Engineer: This site on a cupin domain-containing protein from Methylobacterium mixes greasy strand residues, scattered charges and a proline-rich loop. How does a nanobody cover the nonpolar parts while satisfying the polar ones?

The target sequence is MDGYETLQVVVDLEPNFVLGWHTHPGTEAGYTVGGGGELRAKGKEAQMLKPGSSWVTAAETPHMLQNGSEATKLFVTFTVQKGKPLSSPAPAPT

The starting nanobody is QVQLQESGGGLVQSGGSLRLSCAASRNILSFYSVGWYRQAPGNQRELVASINMYGKRKYVDSVKGRFTISRDIAENTVYLQMNSLNPEDTAVYYCKGVLLYGSVEEDYWGKGTQVTVSS

The predicted pose of the binder on its target:
């Protein structure tokens, strides 16, 4: 796919961490290695992540994660447009 | 344009404290990471502390327990609280912001602020 790149990131979140509302210039596909929390995305019902849970967030979709009471480890694959910032803060959806 | 401005450096006695500030010209959550580096004369610039967009913090071993990196998202500022300073902490301290554009990493540096610790 011209103009896109794939990145893979290991994300470690401390207990109770809030990853605030943001967007990506492409698709985010993730897998919960350990821990868990609540994933919210514009236009979707909240999803409770636990080890083994996966999710996909479409390009430019505001989303956030409220980590739970344990440390959480995620493996995240981004397929995003070249030359655009990987992450951009976004306001919470109404 | 991305700009980073350090402040809070100065002269302090051994055992003292300083707080460095790095004010960013854009929302600090747009950086993949923001960190502090330092360089003493004759040495290479070394990482001191960093915090990434997911809140993960890293410290060089020589400052663990003494230095704390934090951020104020509303003020677009990253702080380095430096406690129990000793003369070996004397250096120019630089703020570095990292933006990721797909797989391409772009580094942005401030001008630096001098920290001098006297005995």
């Amino acid at each position: 796919m011209d103009g896109y790149e794939t990145l893979q990131v290991v994300v470690d979140l401390e207990p109770n961490f809030v990853l605030g509302w943001h967007t990506h210039p492409g698709t985010e596909a993730g897998y919960t290695v350990g821990g868990g929390g609540e994933l919210r995305a514009k236009g979707k019902e909240a999803q409770m992540l636990k080890p083994g849970s996966s999710w996909v967030t479409a390009a430019e979709t505001p989303h956030m994660l409220q980590n739970g009471s344990e440390a959480t480890k995620l493996f995240v694959t981004f397929t995003v447009q070249k030359g655009k910032p990987l992450s951009s803060p976004a306001p919470a959806p109404t | 344009q991305v700009q980073l401005q350090e402040s809070g450096g100065g002269l302090v006695q051994s055992g003292g404290s300083l707080r460095l500030s790095c004010a960013a010209s854009r929302n600090i959550l747009s950086f993949y990471s923001v960190g502090w580096y330092r360089q003493a004369p004759g040495n290479q610039r070394e990482l001191v502390a960093s915090i990434n967009m997911y809140g993960k913090r890293k410290y060089v071993d020589s400052v663990k327990g003494r230095f704390t990196i934090s951020r104020d998202i509303a003020e677009n500022t990253v702080y380095l609280q430096m406690n129990s300073l000793n003369p070996e902490d004397t250096a120019v301290y630089y703020c570095k912001g990292v933006l990721l554009y797909g797989s391409v990493e772009e580094d942005y540096w401030g001008k630096g602020t001098q920290v001098t610790v006297s005995s």

Analyst: The structures and effects here are all computational, so a prediction decides each verdict, not an assay. Numbering is sequential along each chain, with no antibody scheme. Every round is compared with the parent sequence, the best design so far.

Engineer: The first round has two replacements in the binder's CDR3, G to L at position 102 and S to R at position 103. What happens?

Analyst: The pair is predicted to weaken binding sharply. In the parent sequence, S103 hydrogen bonds to target E5, and G102 lies lightly against target E5, L7, V80 and K84. The variant has no reliable placement. Leucine may crowd that spot, but the two effects cannot be separated.

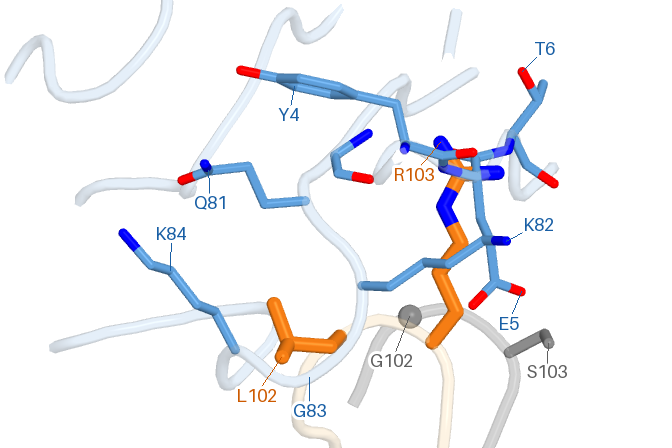
G to L at position 102 and S to R at position 103, overlaid on the parent pose near target E5, V80 and K84, with old side chains gray, new ones orange and the target blue. Each close-up shows one of several predicted models, with close polar atoms joined by dashes; the text counts only contacts that most of the models share.

Engineer: What about L to G at position 29 with S to Y at position 30, in CDR1?

Analyst: Together they are predicted to strengthen binding greatly. S30 only grazes target S87 and P89, whereas Y30 rests against target P85, S88 and P89. Position 29 stays peripheral. Aromatic rings pack well on prolines, which plausibly explains the gain, though glycine may contribute. Both replacements enter the parent sequence.

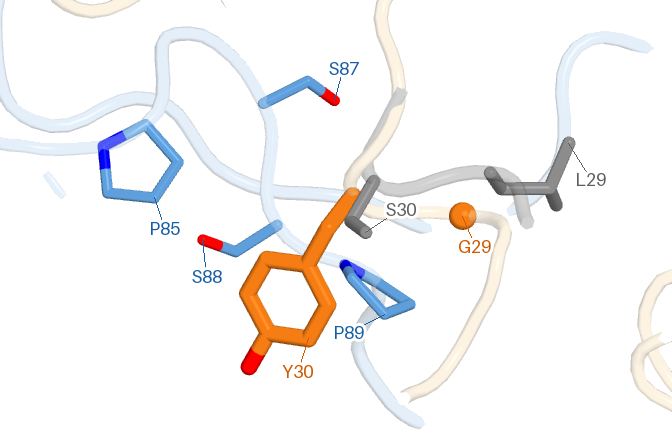
S to Y at position 30 and L to G at position 29, beside target P85, S87, S88 and P89.

Engineer: And Y to E at position 101, in CDR3?

Analyst: Predicted binding weakens severely. Y101 lies against target G83, K84 and P85, while glutamate hardly reaches them. No salt bridge with that lysine appears, so the replacement seems to give up packing for nothing.

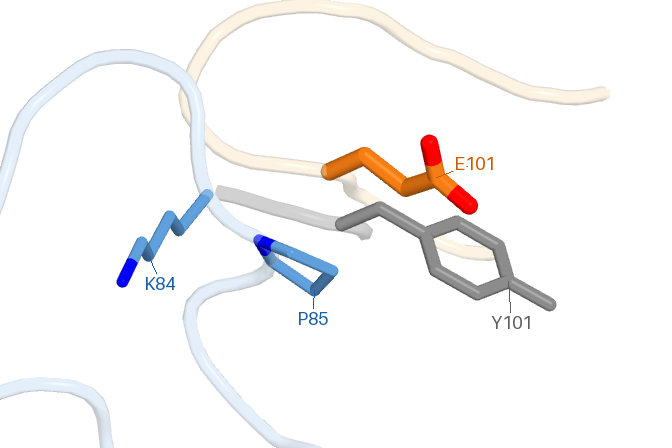
Y to E at position 101 near target K84 and P85, with the old binder overlaid on the new pose.

Engineer: How does Y to R at position 54 fare, in CDR2?

Analyst: It is predicted to weaken binding by a wide margin. Y54 covers target V11, L13 and L19, and the arginine variant has no dependable pose. Burying a charge against that hydrophobic patch is probably costly.

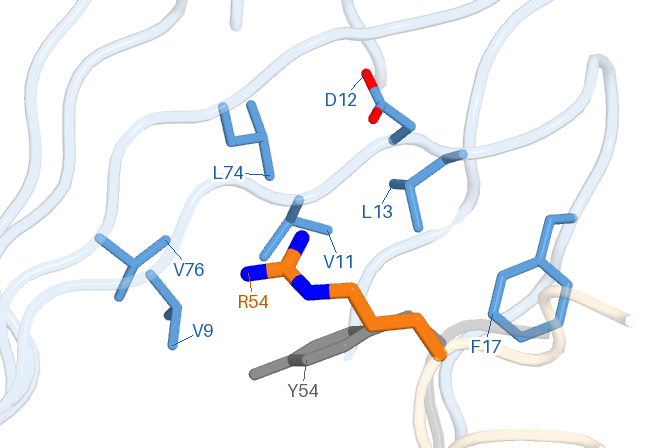
Y to R at position 54, overlaid on the parent pose near target V11, D12 and L13.

Engineer: Suppose the replacement is Y to R at position 101.

Analyst: This is predicted to strengthen binding, and it is carried forward. R101 keeps the packing on target G83 and K84 and adds a hydrogen bond to the G83 backbone. It leaves target P85, which binder L99 now covers. Arginine seems to suit this loop by combining a long packing stem with a hydrogen bond donor.

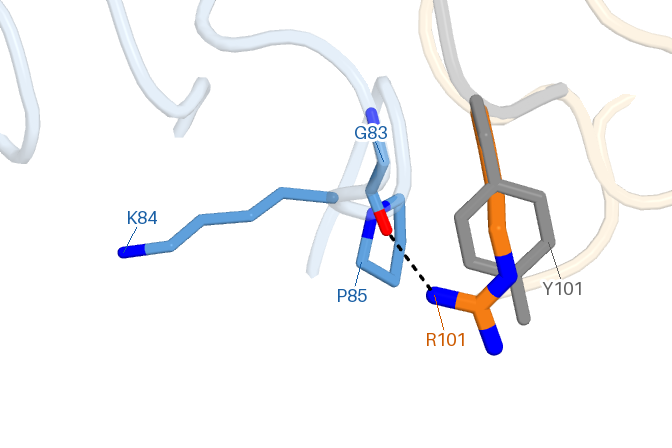
Y to R at position 101, beside target G83, K84 and P85.

Engineer: Then N to A at position 27, in CDR1, with R to W at position 101?

Analyst: The predicted result is much weaker binding. A27 largely loses asparagine's contact with target P89. W101 packs against target G83, K84 and P85 but lacks the backbone hydrogen bond, and binder L99 comes off P85. Any of these losses could matter.

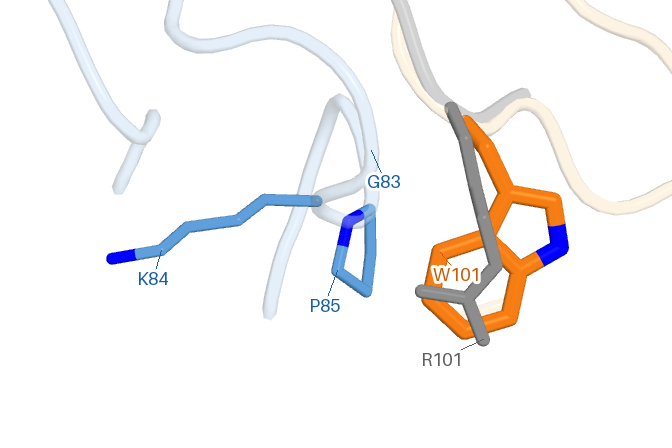
R to W at position 101, beside target G83, K84 and P85.

Engineer: What comes of L to F at position 100 and R to G at position 101?

Analyst: They are predicted to weaken binding heavily. Binder L100 normally packs on target L86, and their backbones share a hydrogen bond. Changing its shape while removing the R101 side chain may disturb adjacent anchors, though the variant's pose is too uncertain to show how.

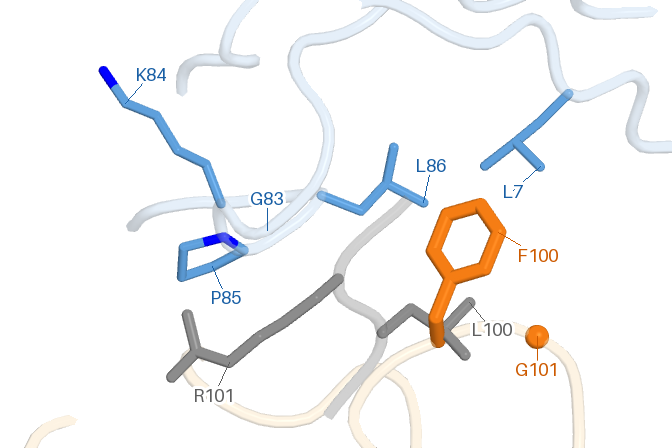
L to F at position 100 and R to G at position 101, overlaid on the parent pose near target G83, K84 and L86.

Engineer: Back in CDR2, what does G to D at position 55 do?

Analyst: It is predicted to weaken binding substantially. G55 just brushes target F17, and D55 presses against it. The added contact puts a carboxylate beside a nonpolar ring, which may cost it hydration. The loop may also need glycine's flexibility.

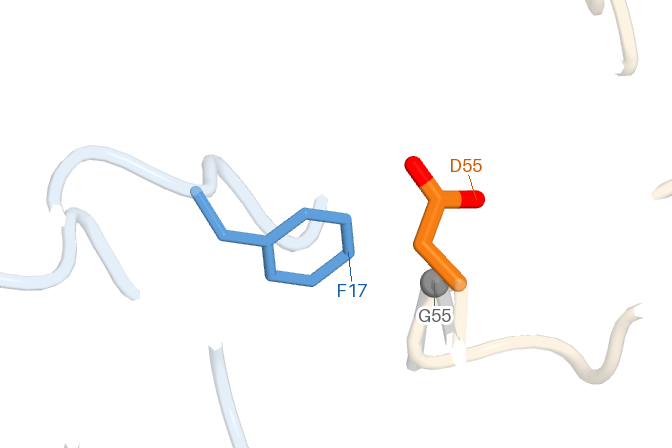
G to D at position 55, beside target F17.

Engineer: Consider G to P at position 29 with K to T at position 56.

Analyst: Binding is predicted to weaken a great deal. P29 settles on target P85, T56 hydrogen bonds to the backbone of target D12, and binder Y30 gains contacts with target H22 and S87. However, binder Y30 and L99 both leave P85, and binder N27 leaves target P89. Proline may be rearranging CDR1, but the contacts alone do not explain so large a drop.

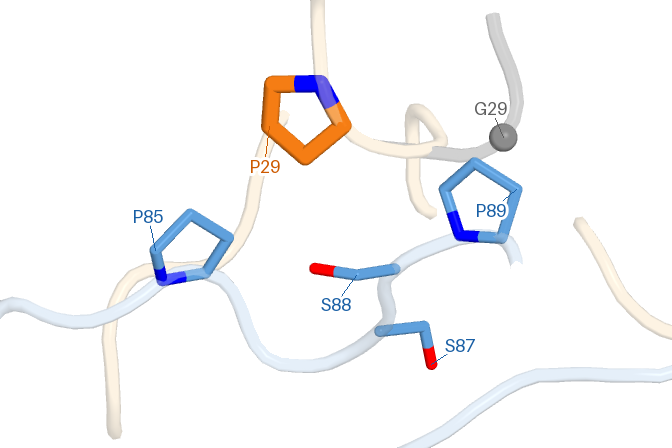
G to P at position 29 near target P85, S87 and P89, with the old binder overlaid on the new pose.

Engineer: How about Y to R at position 30 and Y to I at position 54?

Analyst: A large weakening of binding is predicted. The binder loses one ring from target P85, S88 and P89 and another from target V11, L13 and L19. No trustworthy pose emerges, so neither loss can be singled out.

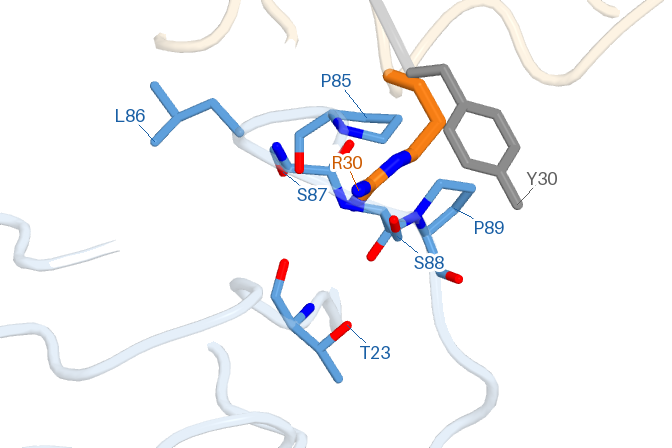
Y to R at position 30, overlaid on the parent pose near target P85, S88 and P89.

Engineer: And M to V at position 53 with S to N at position 103?

Analyst: These are predicted to weaken binding markedly, leaving the pose unresolved. In the parent sequence, M53 lies against target S87 and S103 bonds to target E5. Valine may be too short, or asparagine may present its polar groups at an awkward angle.

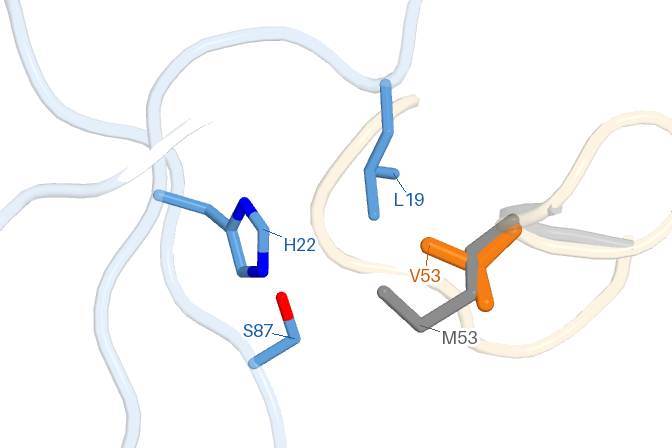
M to V at position 53, overlaid on the parent pose near target L19, H22 and S87.

Engineer: What follows from L to I at position 100 and R to W at position 101?

Analyst: Predicted binding is far weaker. I100 preserves leucine's packing and backbone hydrogen bond with target L86. W101 again packs on the loop without bonding to target G83. That recurring loss casts suspicion on tryptophan, though it never appears as a lone replacement.

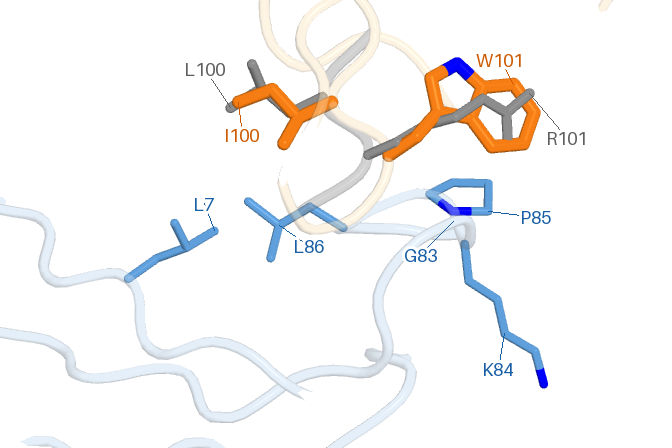
R to W at position 101 and L to I at position 100, beside target G83, K84, P85 and L86.

Engineer: Take Y to L at position 30 with G to F at position 102.

Analyst: That combination is predicted to weaken binding drastically, and it cannot be placed with confidence. It removes the ring from target P85 and P89 and introduces a bulky one near target V80 and K84. Lost packing and crowding are both plausible.

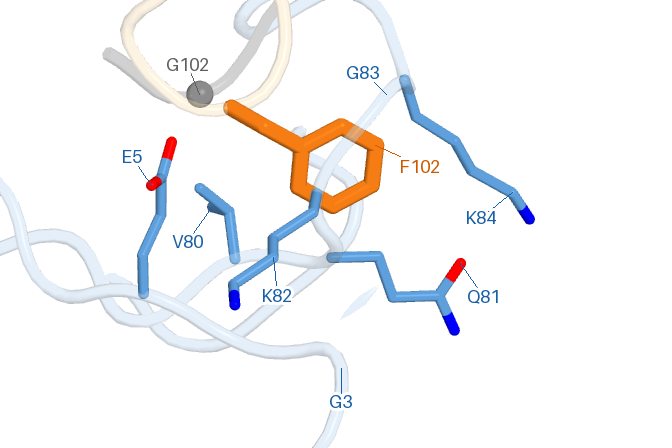
G to F at position 102, overlaid on the parent pose near target E5, V80 and K84.

Engineer: What about Y to F at position 54 and G to N at position 102?

Analyst: They are predicted to weaken binding considerably. F54 keeps target V11 and L19 but loses L13. N102 hydrogen bonds to target E5 and the G83 backbone, while binder R101 loses its own bond to G83. A side chain at 102 can therefore fit, but perhaps at its neighbour's expense.

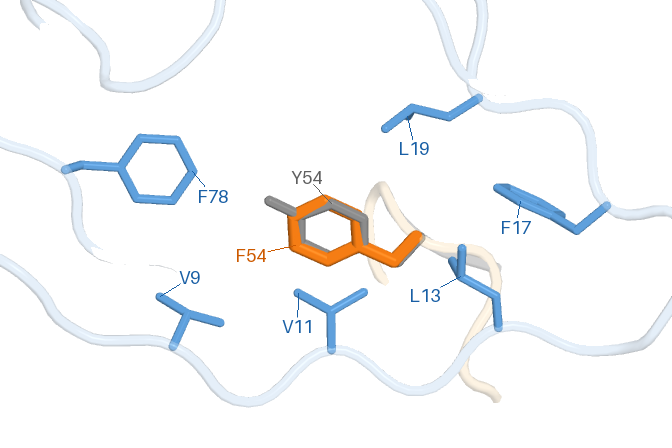
Y to F at position 54, beside target V11, L13 and L19.

Engineer: And L to M at position 99 with L to Y at position 100?

Analyst: The prediction is a steep weakening of binding. M99 leaves target P85, and Y100 moves onto it, abandoning both the packing and the backbone bond with target L86. The whole pose shifts: binder Y54 loses target L13, and binder R101 loses its G83 hydrogen bond and K84 packing. The leucines may help keep the loop in register.

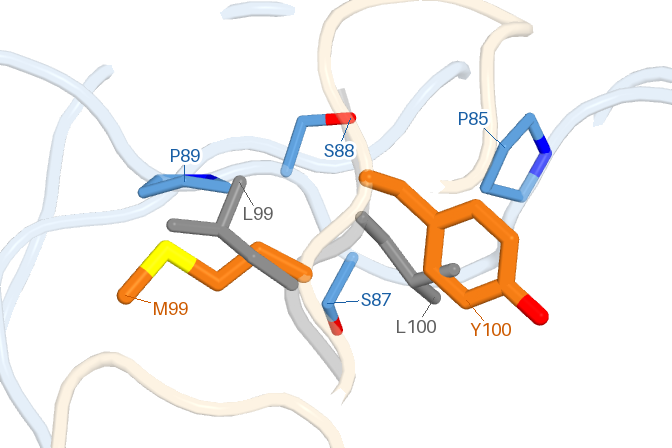
L to Y at position 100 and L to M at position 99 near target P85 and P89, with the old binder overlaid on the new pose.

Engineer: How do Y to L at position 54 and G to D at position 102 compare?

Analyst: They are predicted to weaken binding greatly, with no credible pose. Leucine may cover target V11, L13 and L19 less fully than tyrosine, and aspartate could repel target E5. Both explanations remain conjecture.

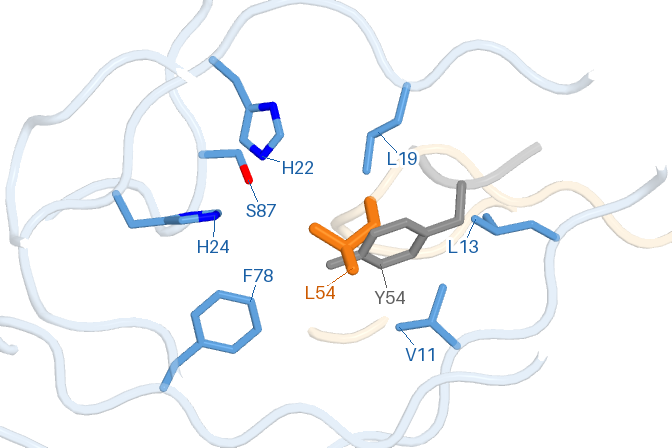
Y to L at position 54, near target V11, L13 and L19.

Engineer: What happens with S to R at position 103 and V to R at position 104?

Analyst: This pair is predicted to strengthen binding, and both join the parent sequence. R103 retains the backbone hydrogen bond to target E5, forms a salt bridge with it, packs along target E5 and L7, and bonds to the backbone of target T6. Position 104 only skims E5 before and after. The contacts point to R103, without isolating it. They also suggest that leucine at 102 was the difficulty in the first round.

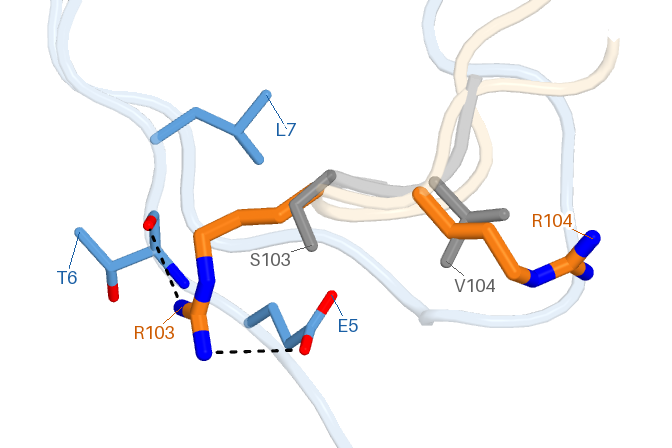
S to R at position 103 and V to R at position 104, beside target E5, T6 and L7.

Engineer: And Y to L at position 32, in CDR1, with R to N at position 101?

Analyst: Binding is predicted to weaken sharply. Y32 packs on target L86, and R101 reaches target G83 and K84. The smaller side chains may fall short, but there is no firm pose to confirm that.

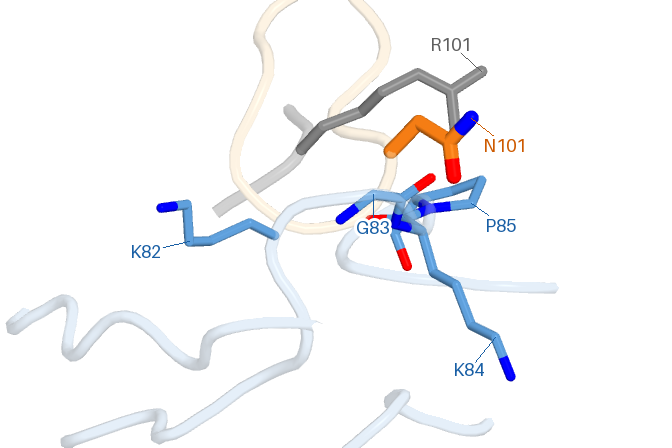
R to N at position 101, overlaid on the parent pose near target G83, K84 and P85.

Engineer: Which design comes out best overall?

Analyst: The one carrying G29, Y30, R101, R103 and R104. Its interface is confidently modelled, and it is predicted to bind far more strongly than the start.

Its sequence is QVQLQESGGGLVQSGGSLRLSCAASRNIGYFYSVGWYRQAPGNQRELVASINMYGKRKYVDSVKGRFTISRDIAENTVYLQMNSLNPEDTAVYYCKGVLLRGRREEDYWGKGTQVTVSS

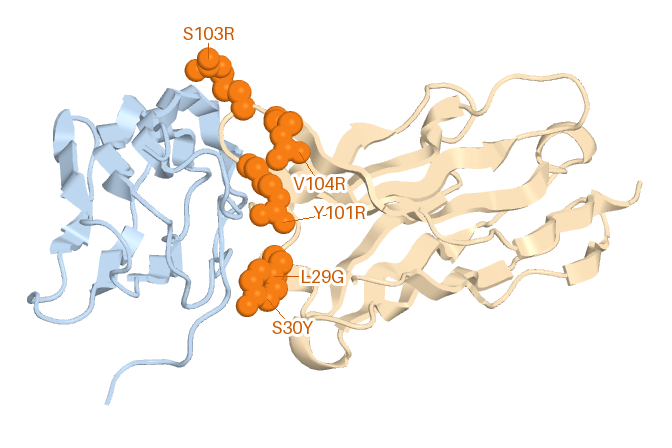
The whole final complex, with the target pale blue, the binder pale orange and side chains that differ from the start as orange spheres.

Engineer: So what does this target want from a binder?

Analyst: The predictions favor tyrosine at binder position 54 over the hydrophobic patch of target V11, L13 and L19, and another at 30 against target P85 and P89. Binder Y32, L99 and L100 cover target P85 and L86, with L100 also pairing backbones, while binder N27 and M53 rest on target P89 and S87. Long, positive side chains suit the polar edges: binder R101 at the target G83 backbone, binder R103 at target E5, and binder K56 in a salt bridge with target D12.

They disfavor arginine at binder position 54 and acidic side chains at 55 or 101. Keeping glycine at 102 and avoiding aromatic rings at 100 also look prudent, although that evidence comes only from paired replacements. An added contact offers little predicted benefit when it displaces an existing anchor.